Designing a minibinder against a bacterial ketosteroid isomerase homolog

We start with a 93-residue minibinder of three helices, which lays its third helix and short C-terminal tail against a bacterial ketosteroid isomerase homolog. The structures and binding effects we discuss are all computed, and none is measured.

Here is the target: MRTANLVASALFSAWLLGTPLASAQVGKVEQQISVLSDEMIQANLKGDTSFYQKYYADDATIVHGNGKLFTKDQDIADLKSGSLKYESIDVREKAIRVYGDTAVVHLLLTFKGSLSGQPFGPINLRRTVVWVNQKGSWKVVAWQVTRAEGK

And here is the starting binder: SSSESEEEKEQKAYIKKQIKKLKKIVRDKIEKVKKNGDPDDPDTKEEIKKLEEILEALEELEKKVDDPDNPAKDLMDSLKDIVNLMVELMGFF

Structure prediction before any mutation:
């Protein structure tokens, strides 16, 4: 009686189980970053500094529309002191690209709100946000915004 | 001018009040930047220059409020444009 037939069946089954994992992992990361990006927009809308305390890397760099460079602590302090009130932030475009432990998010955003009771907007901005997985946690390491005139 | 309605005069009074509030915000920011910044740093100089341009735009608009040939709607549109510029240039985004 030959035993080779039983061994071949076991080996074939192992190959089928492993094949889809790399593609599923990229899709999972993209979905996770998409949720975090939406939560970041909600924190922006609400002035929720606890989100930025949690998700900004300690060495994060932020560039606002005026070109000024902020550290994590400077950006959070500026958010707490602001007289700006957002009414809406419309996410018109969102593109996510994943490169291992790094994700790049591109956004086209439309802002409306008020500055000390005086309405502003619509204002269209392009924002790039860089996320890095640091020891199993996704952190914002940088973001920058530029005015989007032609849309 | 004798052509302005009471409603338009009220709108212009509101606009003038808002301009004064916004001028105070910009002046306070200029003073803070001058106090906290290095006066020889090019980035500090550029920030002050941008804030002074906003202040000049607000002052120019304030002068136009008293002219009856400037409709309140046009003044409000100009104020909205200046506020949009303030929000962007003062680093709120």
């Amino acid at each position: 009686m030959r035993t080779a037939n039983l061994v071949a069946s076991a080996l074939f089954s192992a190959w089928l189980l492993g094949t889809p994992l790399a593609s599923a992992q990229v899709g999972k990361v993209e979905q996770q970053i998409s949720v975090l990006s939406d939560e970041m927009i909600q924190a922006n809308l609400k002035g929720d500094t606890s989100f930025y305390q949690k998700y900004y890397a300690d060495d994060a760099t932020i560039v606002h529309g005026n070109g000024k460079l902020f550290t994590k602590d400077q950006d959070i302090a500026d958010l707490k002191s602001g007289s700006l009130k957002y009414e809406s932030i419309d996410v018109r475009e969102k593109a996510i690209r994943v490169y291992g432990d790094t994700a790049v998010v591109h956004l086209l955003l439309t802002f409306k709100g008020s500055l000390s009771g005086q309405p502003f907007g619509p204002i269209n901005l392009r924002r790039t946000v860089v996320w890095v997985n640091q020891k199993g946690s996704w952190k914002v390491v940088a973001w920058q915004v530029t005015r989007a005139e032609g849309k | 001018s004798s052509s302005e309605s009471e409603e338009e005069k009220e709108q212009k009074a509101y606009i003038k009040k808002q301009i004064k509030k916004l001028k105070k915000i910009v002046r306070d920011k200029i003073e803070k930047v001058k106090k906290n910044g290095d006066p020889d740093d090019p980035d500090t100089k550029e920030e002050i220059k941008k804030l002074e341009e906003i202040l000049e735009a607000l002052e120019e608009l304030e002068k136009k409020v008293d002219d009856p040939d400037n409709p309140a709607k046009d003044l409000m549109d100009s104020l909205k444009d200046i506020v949009n510029l303030m929000v962007e240039l003062m680093g709120f985004f």

The binder's V87, F92 and F93 share a hydrophobic surface formed by target residues L84, Y86, F111, L115, F120, I123 and L125. Nearby, the binder's backbone hydrogen-bonds to target H64, G65 and N66. Binder E47 and E88 form salt bridges with target K68 and R147, respectively. Each design is built on the best design so far and compared with it, and substitutions always refer to the binder.

We begin at the tip of the tail with F93I. Swapped into the starting design, this change boosts predicted binding. Isoleucine keeps the backbone hydrogen bond with target G65 and the packing against Y86, F111, I123 and L125, while giving up the contact with F120 and a backbone bond to H64. Elsewhere, binder Y14 bonds to target Q118, and binder V83 meets target L115. An aliphatic side chain may settle here more comfortably than a rigid ring. We keep F93I.

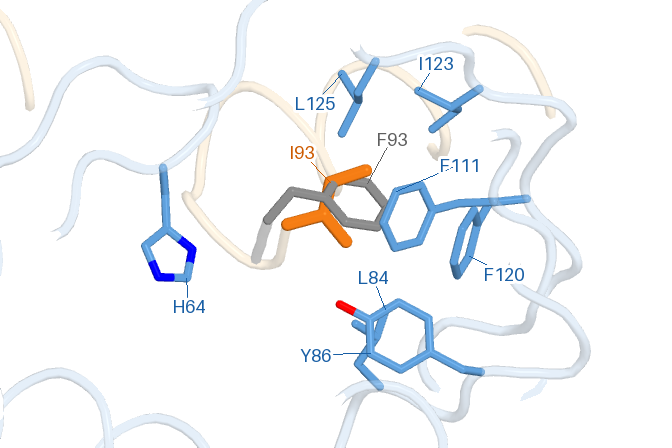
F93I beside target Y86, F111, I123 and L125, with the old side chain gray, the new one orange and target residues blue. Each close-up shows one of several predicted models, with close polar atoms joined by dashes; the text goes by what most predictions agree on, which may be fewer bonds.

Next come D77K, G91Y and I93F. Our model suggests that together they hinder recognition of the target. Position 77 makes no lasting contact either way. Tyrosine 91 trades glycine's backbone bond to target H64 for packing on L84 and L115, which binder F92 stops touching, and the restored F93 lacks the bond with target G65. The tyrosine seems to displace its neighbor, though undoing F93I could also explain the loss.

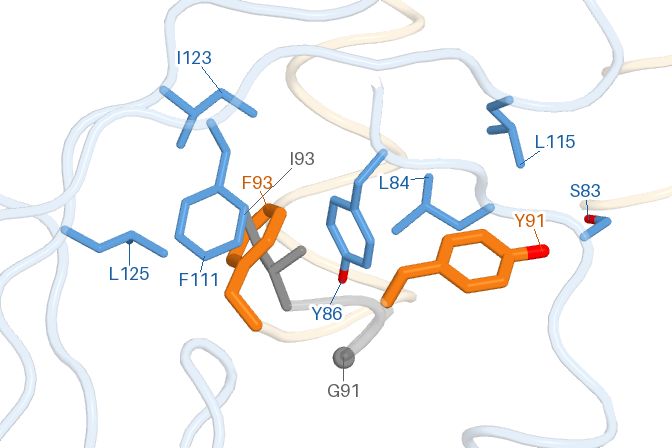
I93F and G91Y with target L84, Y86, F111, L115 and L125.

Now take K21Q, K29E and G91Y. This combination weakens predicted binding. Position 21 still only grazes target S116, and K29E removes a positive charge from near target K68. Tyrosine 91 again covers target L84 and L115, while binder F92 loses L115 and binder I93 loses its bond with G65. Neither design isolates G91Y, but the repeated disruption suggests that the tail needs the small, flexible glycine.

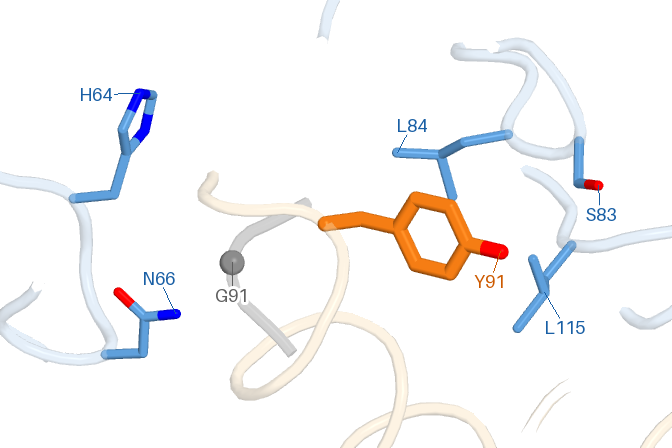
G91Y with target H64, L84 and L115.

On the third helix we try E88I. Predicted affinity for this variant goes up. The salt bridge with target R147 disappears, but isoleucine still packs against R147 and I123, keeps the backbone bond with N66 and adds contact with G65. Binder Y14 and Q18 lose touch with target Q118. A compact hydrophobic group is apparently worth more here than the charge pair, perhaps because burying a carboxylate means stripping away its water. E88I stays.

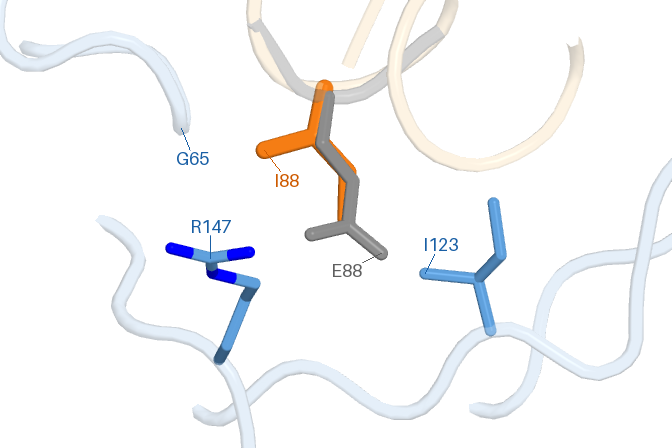
E88I among target G65, I123 and R147.

We then combine K29E, N84S and L85E. The computed outcome is a gain in binding. Glutamate 85 forms a salt bridge with target R147, which leucine only brushed. Serine 84 preserves asparagine's hydrogen bond to the target G121 backbone and its packing on I123, and position 29 no longer sets a like charge near target K68. Binder K80 trades a bond to target G121 for packing on P119 and F120, and binder I88 loses its bond with N66. Better charge matching is a plausible reason, though we cannot divide the credit. All three substitutions carry forward.

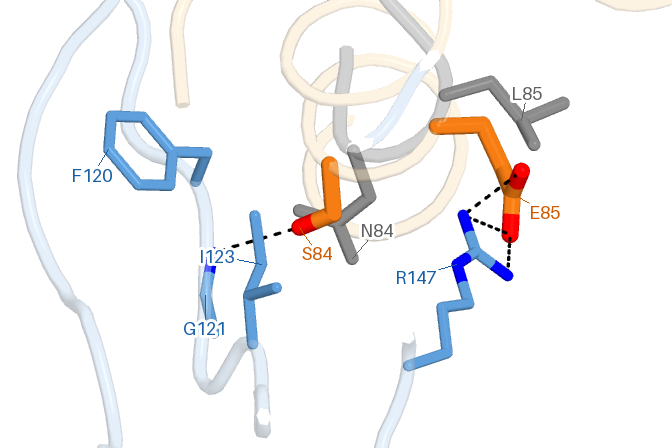
N84S and L85E with target G121, I123 and R147.

If K73E is engineered into this binder, the target is predicted to find it an essentially unchanged partner. Neither lysine nor glutamate makes steady contact with the target, which is probably why reversing the charge matters so little. We keep K73.

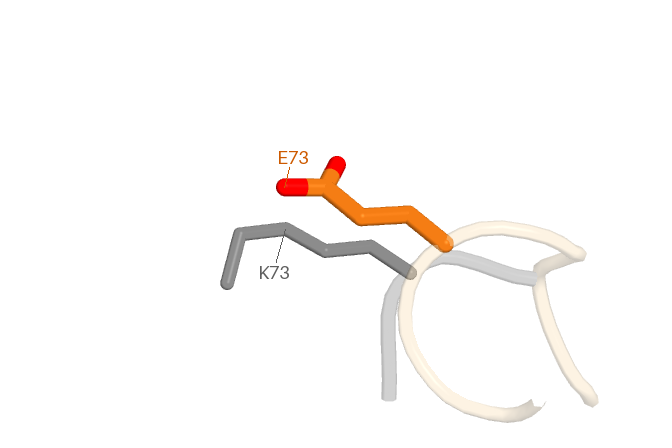
K73E, with no target residue close enough to be drawn.

Consider L22Y, K80A and I88Y. Introduced into the best design so far, they severely impair predicted binding. Tyrosine 22 adds hydrogen bonds to the target backbone at L115 and Q118, and tyrosine 88 adds them at G65 and R147. But position 88 loses target I123, alanine 80 scarcely reaches P119 and F120, and binder M86 comes off target L115. The new bonds apparently cannot make up for the lost packing.

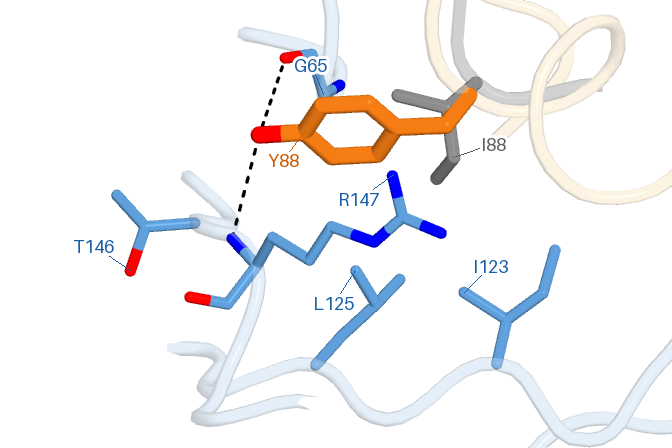
I88Y with target G65, I123, L125 and R147.

With M76F, K80Y and I88M, our model suggests that recognition is greatly hindered. Position 76 loses a glancing contact with target Q118. Tyrosine 80 packs on target P119 and F120 as lysine does, and methionine 88 retains isoleucine's partners while regaining the backbone bond with N66. These contacts do not explain so large a drop.

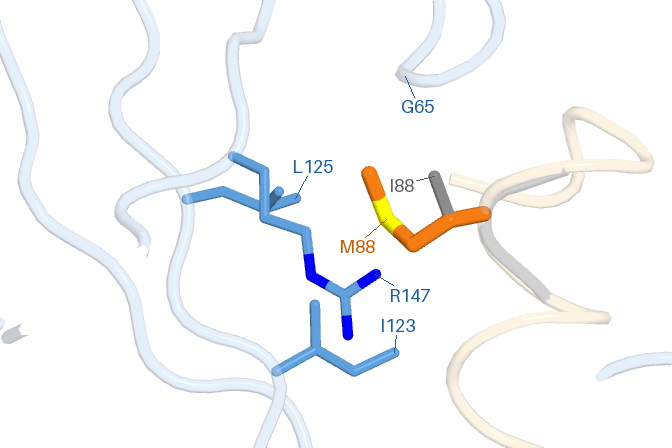
I88M with target G65, I123, L125 and R147.

S84N, I88E and I93F restore three starting residues, and together they sharply weaken predicted binding. Glutamate 88 recovers its salt bridge with target R147 but loses G65, I123 and L125. Asparagine 84 keeps its bond to target G121 without packing on I123, and phenylalanine 93 gains target I123 but loses L84 and F111. Binder K80 and V83 also leave target F120. This fits the earlier gains from the two isoleucines.

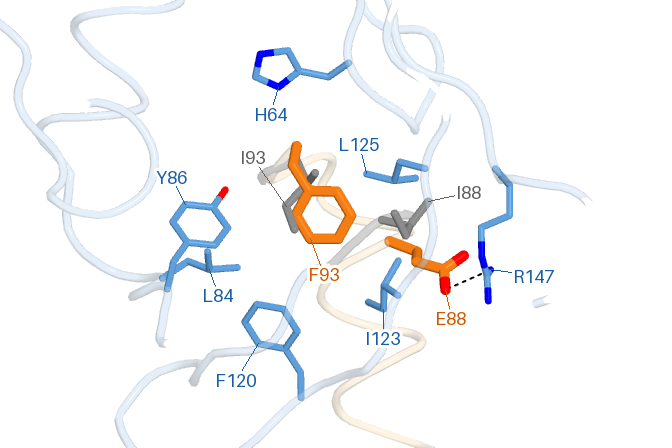
I93F and I88E with target L84, Y86, F120, I123, L125 and R147.

On the second helix we try K63Q, and predicted affinity stays about the same. Neither side chain holds a contact with the target, so the charge here seems unimportant. K63 remains.

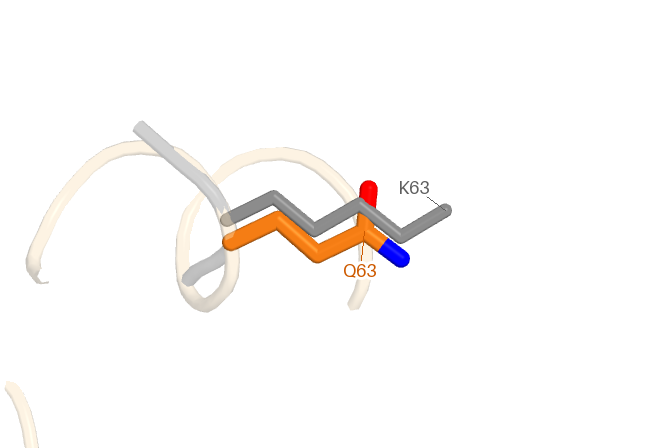
K63Q, with no target residue within drawing range.

On the first helix, the computed outcome of I25M is no real change in binding. Isoleucine only skims target S116, whereas the longer methionine packs against L115. Other binder residues already cover that leucine, so another contact may add little. We stay with I25.

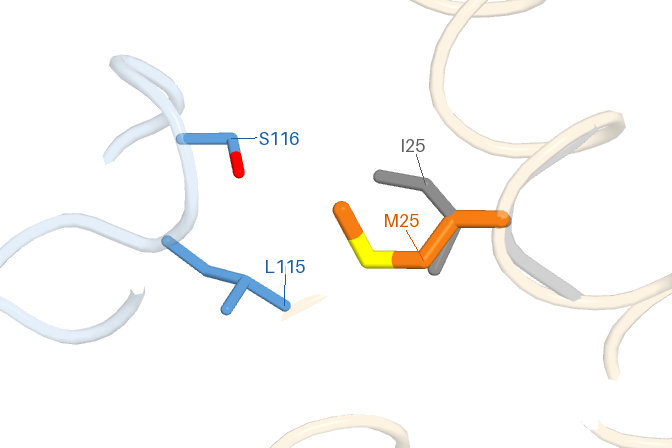
I25M beside target L115 and S116.

If we introduce M76E, the target is expected to find the binder neither tighter nor looser. Methionine's faint contact with target Q118 goes, and binder Q18 gains a hydrogen bond to that residue. Position 76 appears peripheral, and the best design so far stands.

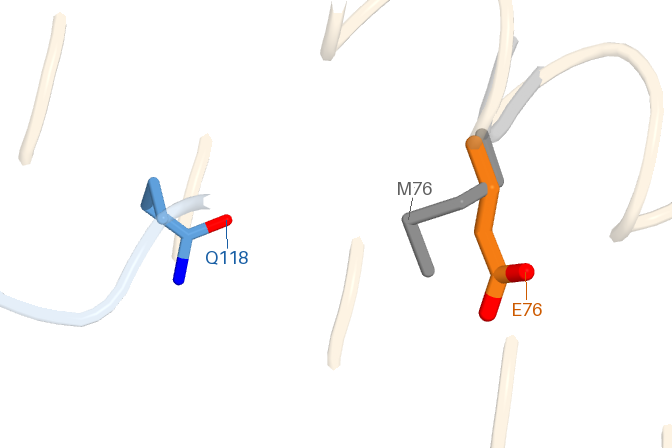
M76E near target Q118.

Swapped into that design, V83F greatly impairs predicted binding. Phenylalanine keeps valine's contacts with target L115, Q118 and F120 and adds P119. Its neighbors pay for this: binder L79 loses target Q118, binder M86 loses target L115, and binder V87 loses target L84. The ring probably acts as a wedge, holding the helix away from the surface.

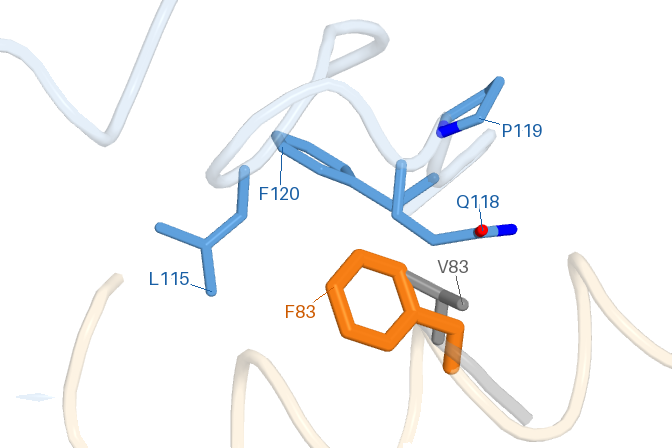
V83F against target L115, Q118, P119 and F120.

Our model suggests that M90Y hinders recognition. Both side chains make only marginal contact with target N66. Binder F92 picks up target S83, while binder I88 loses target L125. The ring may shift the end of the helix, but the contacts offer no firm explanation.

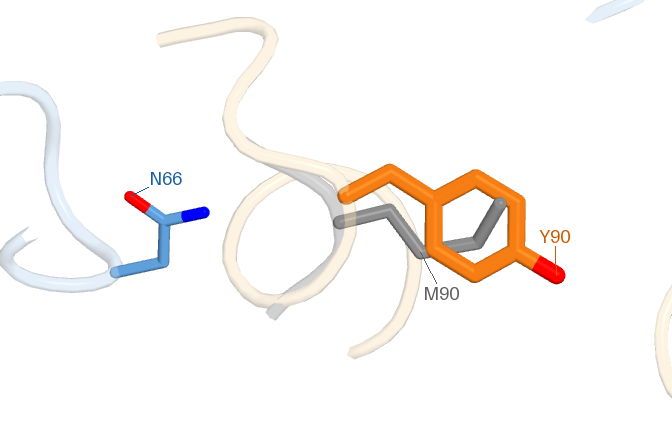
M90Y near target N66.

Together, K80R, V83P and E85R markedly weaken predicted binding. Arginine 80 loses the packing on target P119 and F120. Arginine 85 gives up the salt bridge and has the same charge as its former partner, target R147. Proline 83 loses target L115 and, lacking a backbone NH, may distort the helix. Any of these could contribute.

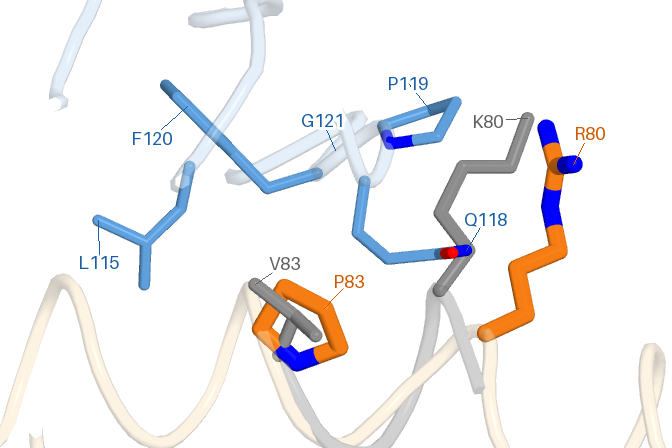
V83P and K80R with target L115, Q118, P119 and F120.

Back at the tail, predicted affinity for the I93M variant is about level. Methionine keeps the backbone bond with target G65 and all of isoleucine's packing, and adds I123. The pocket seems to accept either nonaromatic, hydrophobic side chain. We retain I93.

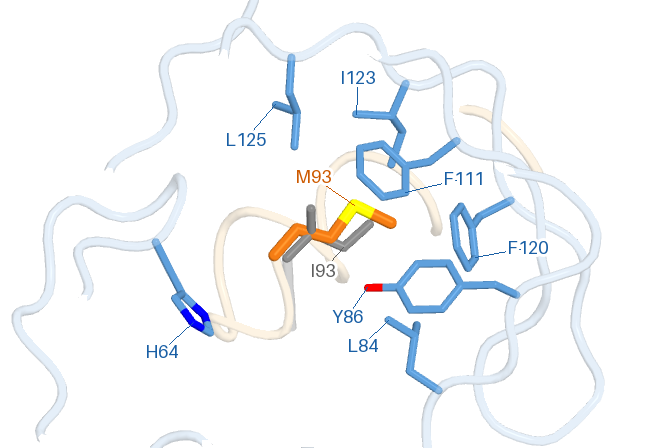
I93M among target L84, Y86, F111, F120, I123 and L125.

Now we combine D69K, M76E and V83A. The computed outcome is a gain in binding. Neither K69 nor E76 engages the target. Alanine 83 keeps target F120 but releases L115 and Q118, while binder K21 now packs on target S116. Since M76E alone makes little difference and V83F is so costly, a smaller residue at 83 may let the helix sit better, although a contribution from D69K cannot be excluded. We adopt all three.

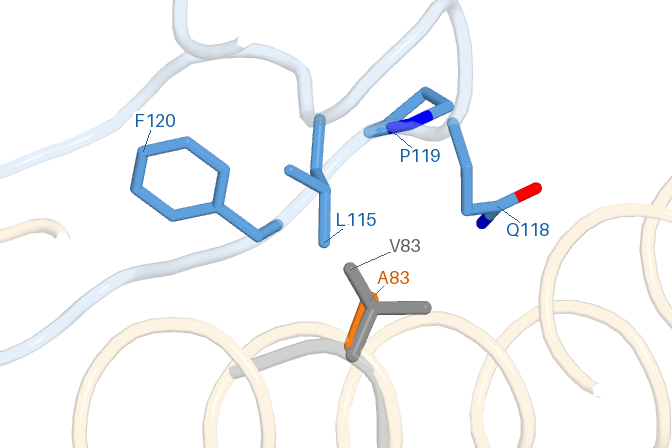
V83A with target L115, Q118, P119 and F120.

If K80Y is engineered into this binder, the target is predicted to find it a looser partner. Tyrosine packs on target P119 and F120 just as lysine does, but binder K21 loses its packing on target S116. Lysine's flexible chain may follow this loop better than a ring can, though the contacts say little. K80 stays.

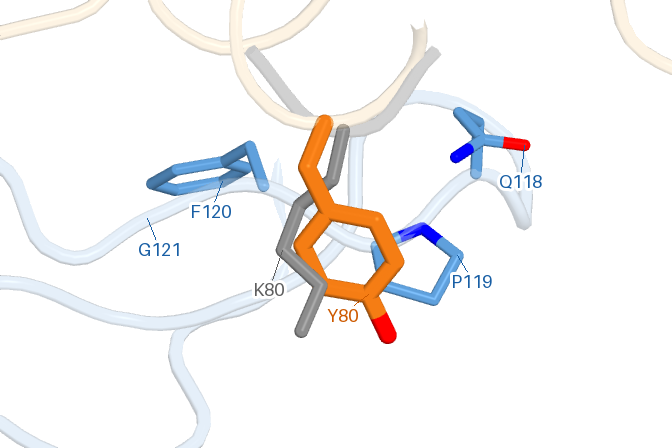
K80Y with target Q118, P119, F120 and G121.

The best design overall, then, carries K29E, D69K, M76E, V83A, N84S, L85E, E88I and F93I. Its predicted binding is far better than at the start, and its interface is modelled with confidence.

Its sequence is: SSSESEEEKEQKAYIKKQIKKLKKIVRDEIEKVKKNGDPDDPDTKEEIKKLEEILEALEELEKKVDDPKNPAKDLEDSLKDIASEMVILMGFI

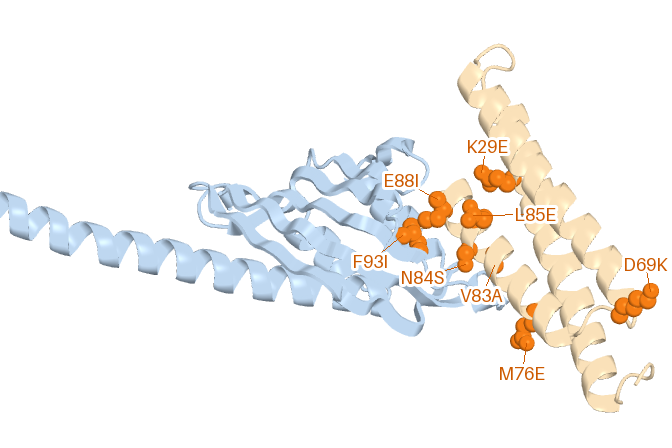
The final complex, with the target pale blue, the binder pale orange and the side chains that differ from the start as orange spheres.

What does this target want from a binder? The predictions favor hydrophobic packing from the end of the third helix and the tail. Binder M86, V87 and F92, never varied here, cover target L115, and the latter two also reach target L84. Binder position 88 does best with isoleucine against target G65, I123 and L125, and position 93 with isoleucine or methionine in the pocket around target Y86, F111 and F120. Backbone bonds from binder L89, G91 and I93 to target N66, H64 and G65 hold this stretch in place.

Further up the helix, the favored binder has lysine at 80 along target P119 and F120, a small residue at 83, serine at 84 bonding to target G121, and glutamate at 85 pairing with target R147. The evidence for alanine 83, serine 84 and glutamate 85 comes from combined substitutions. Binder positions 63, 73 and 76 tolerate changes of charge.

The predictions argue against aromatic rings at binder positions 80, 83, 90 and 93, and against glutamate at 88. Less certainly, they disfavor tyrosine at 88 or 91, proline at 83 and a positive charge at 85. On this surface, a larger side chain often wins contacts of its own while costing its neighbors theirs.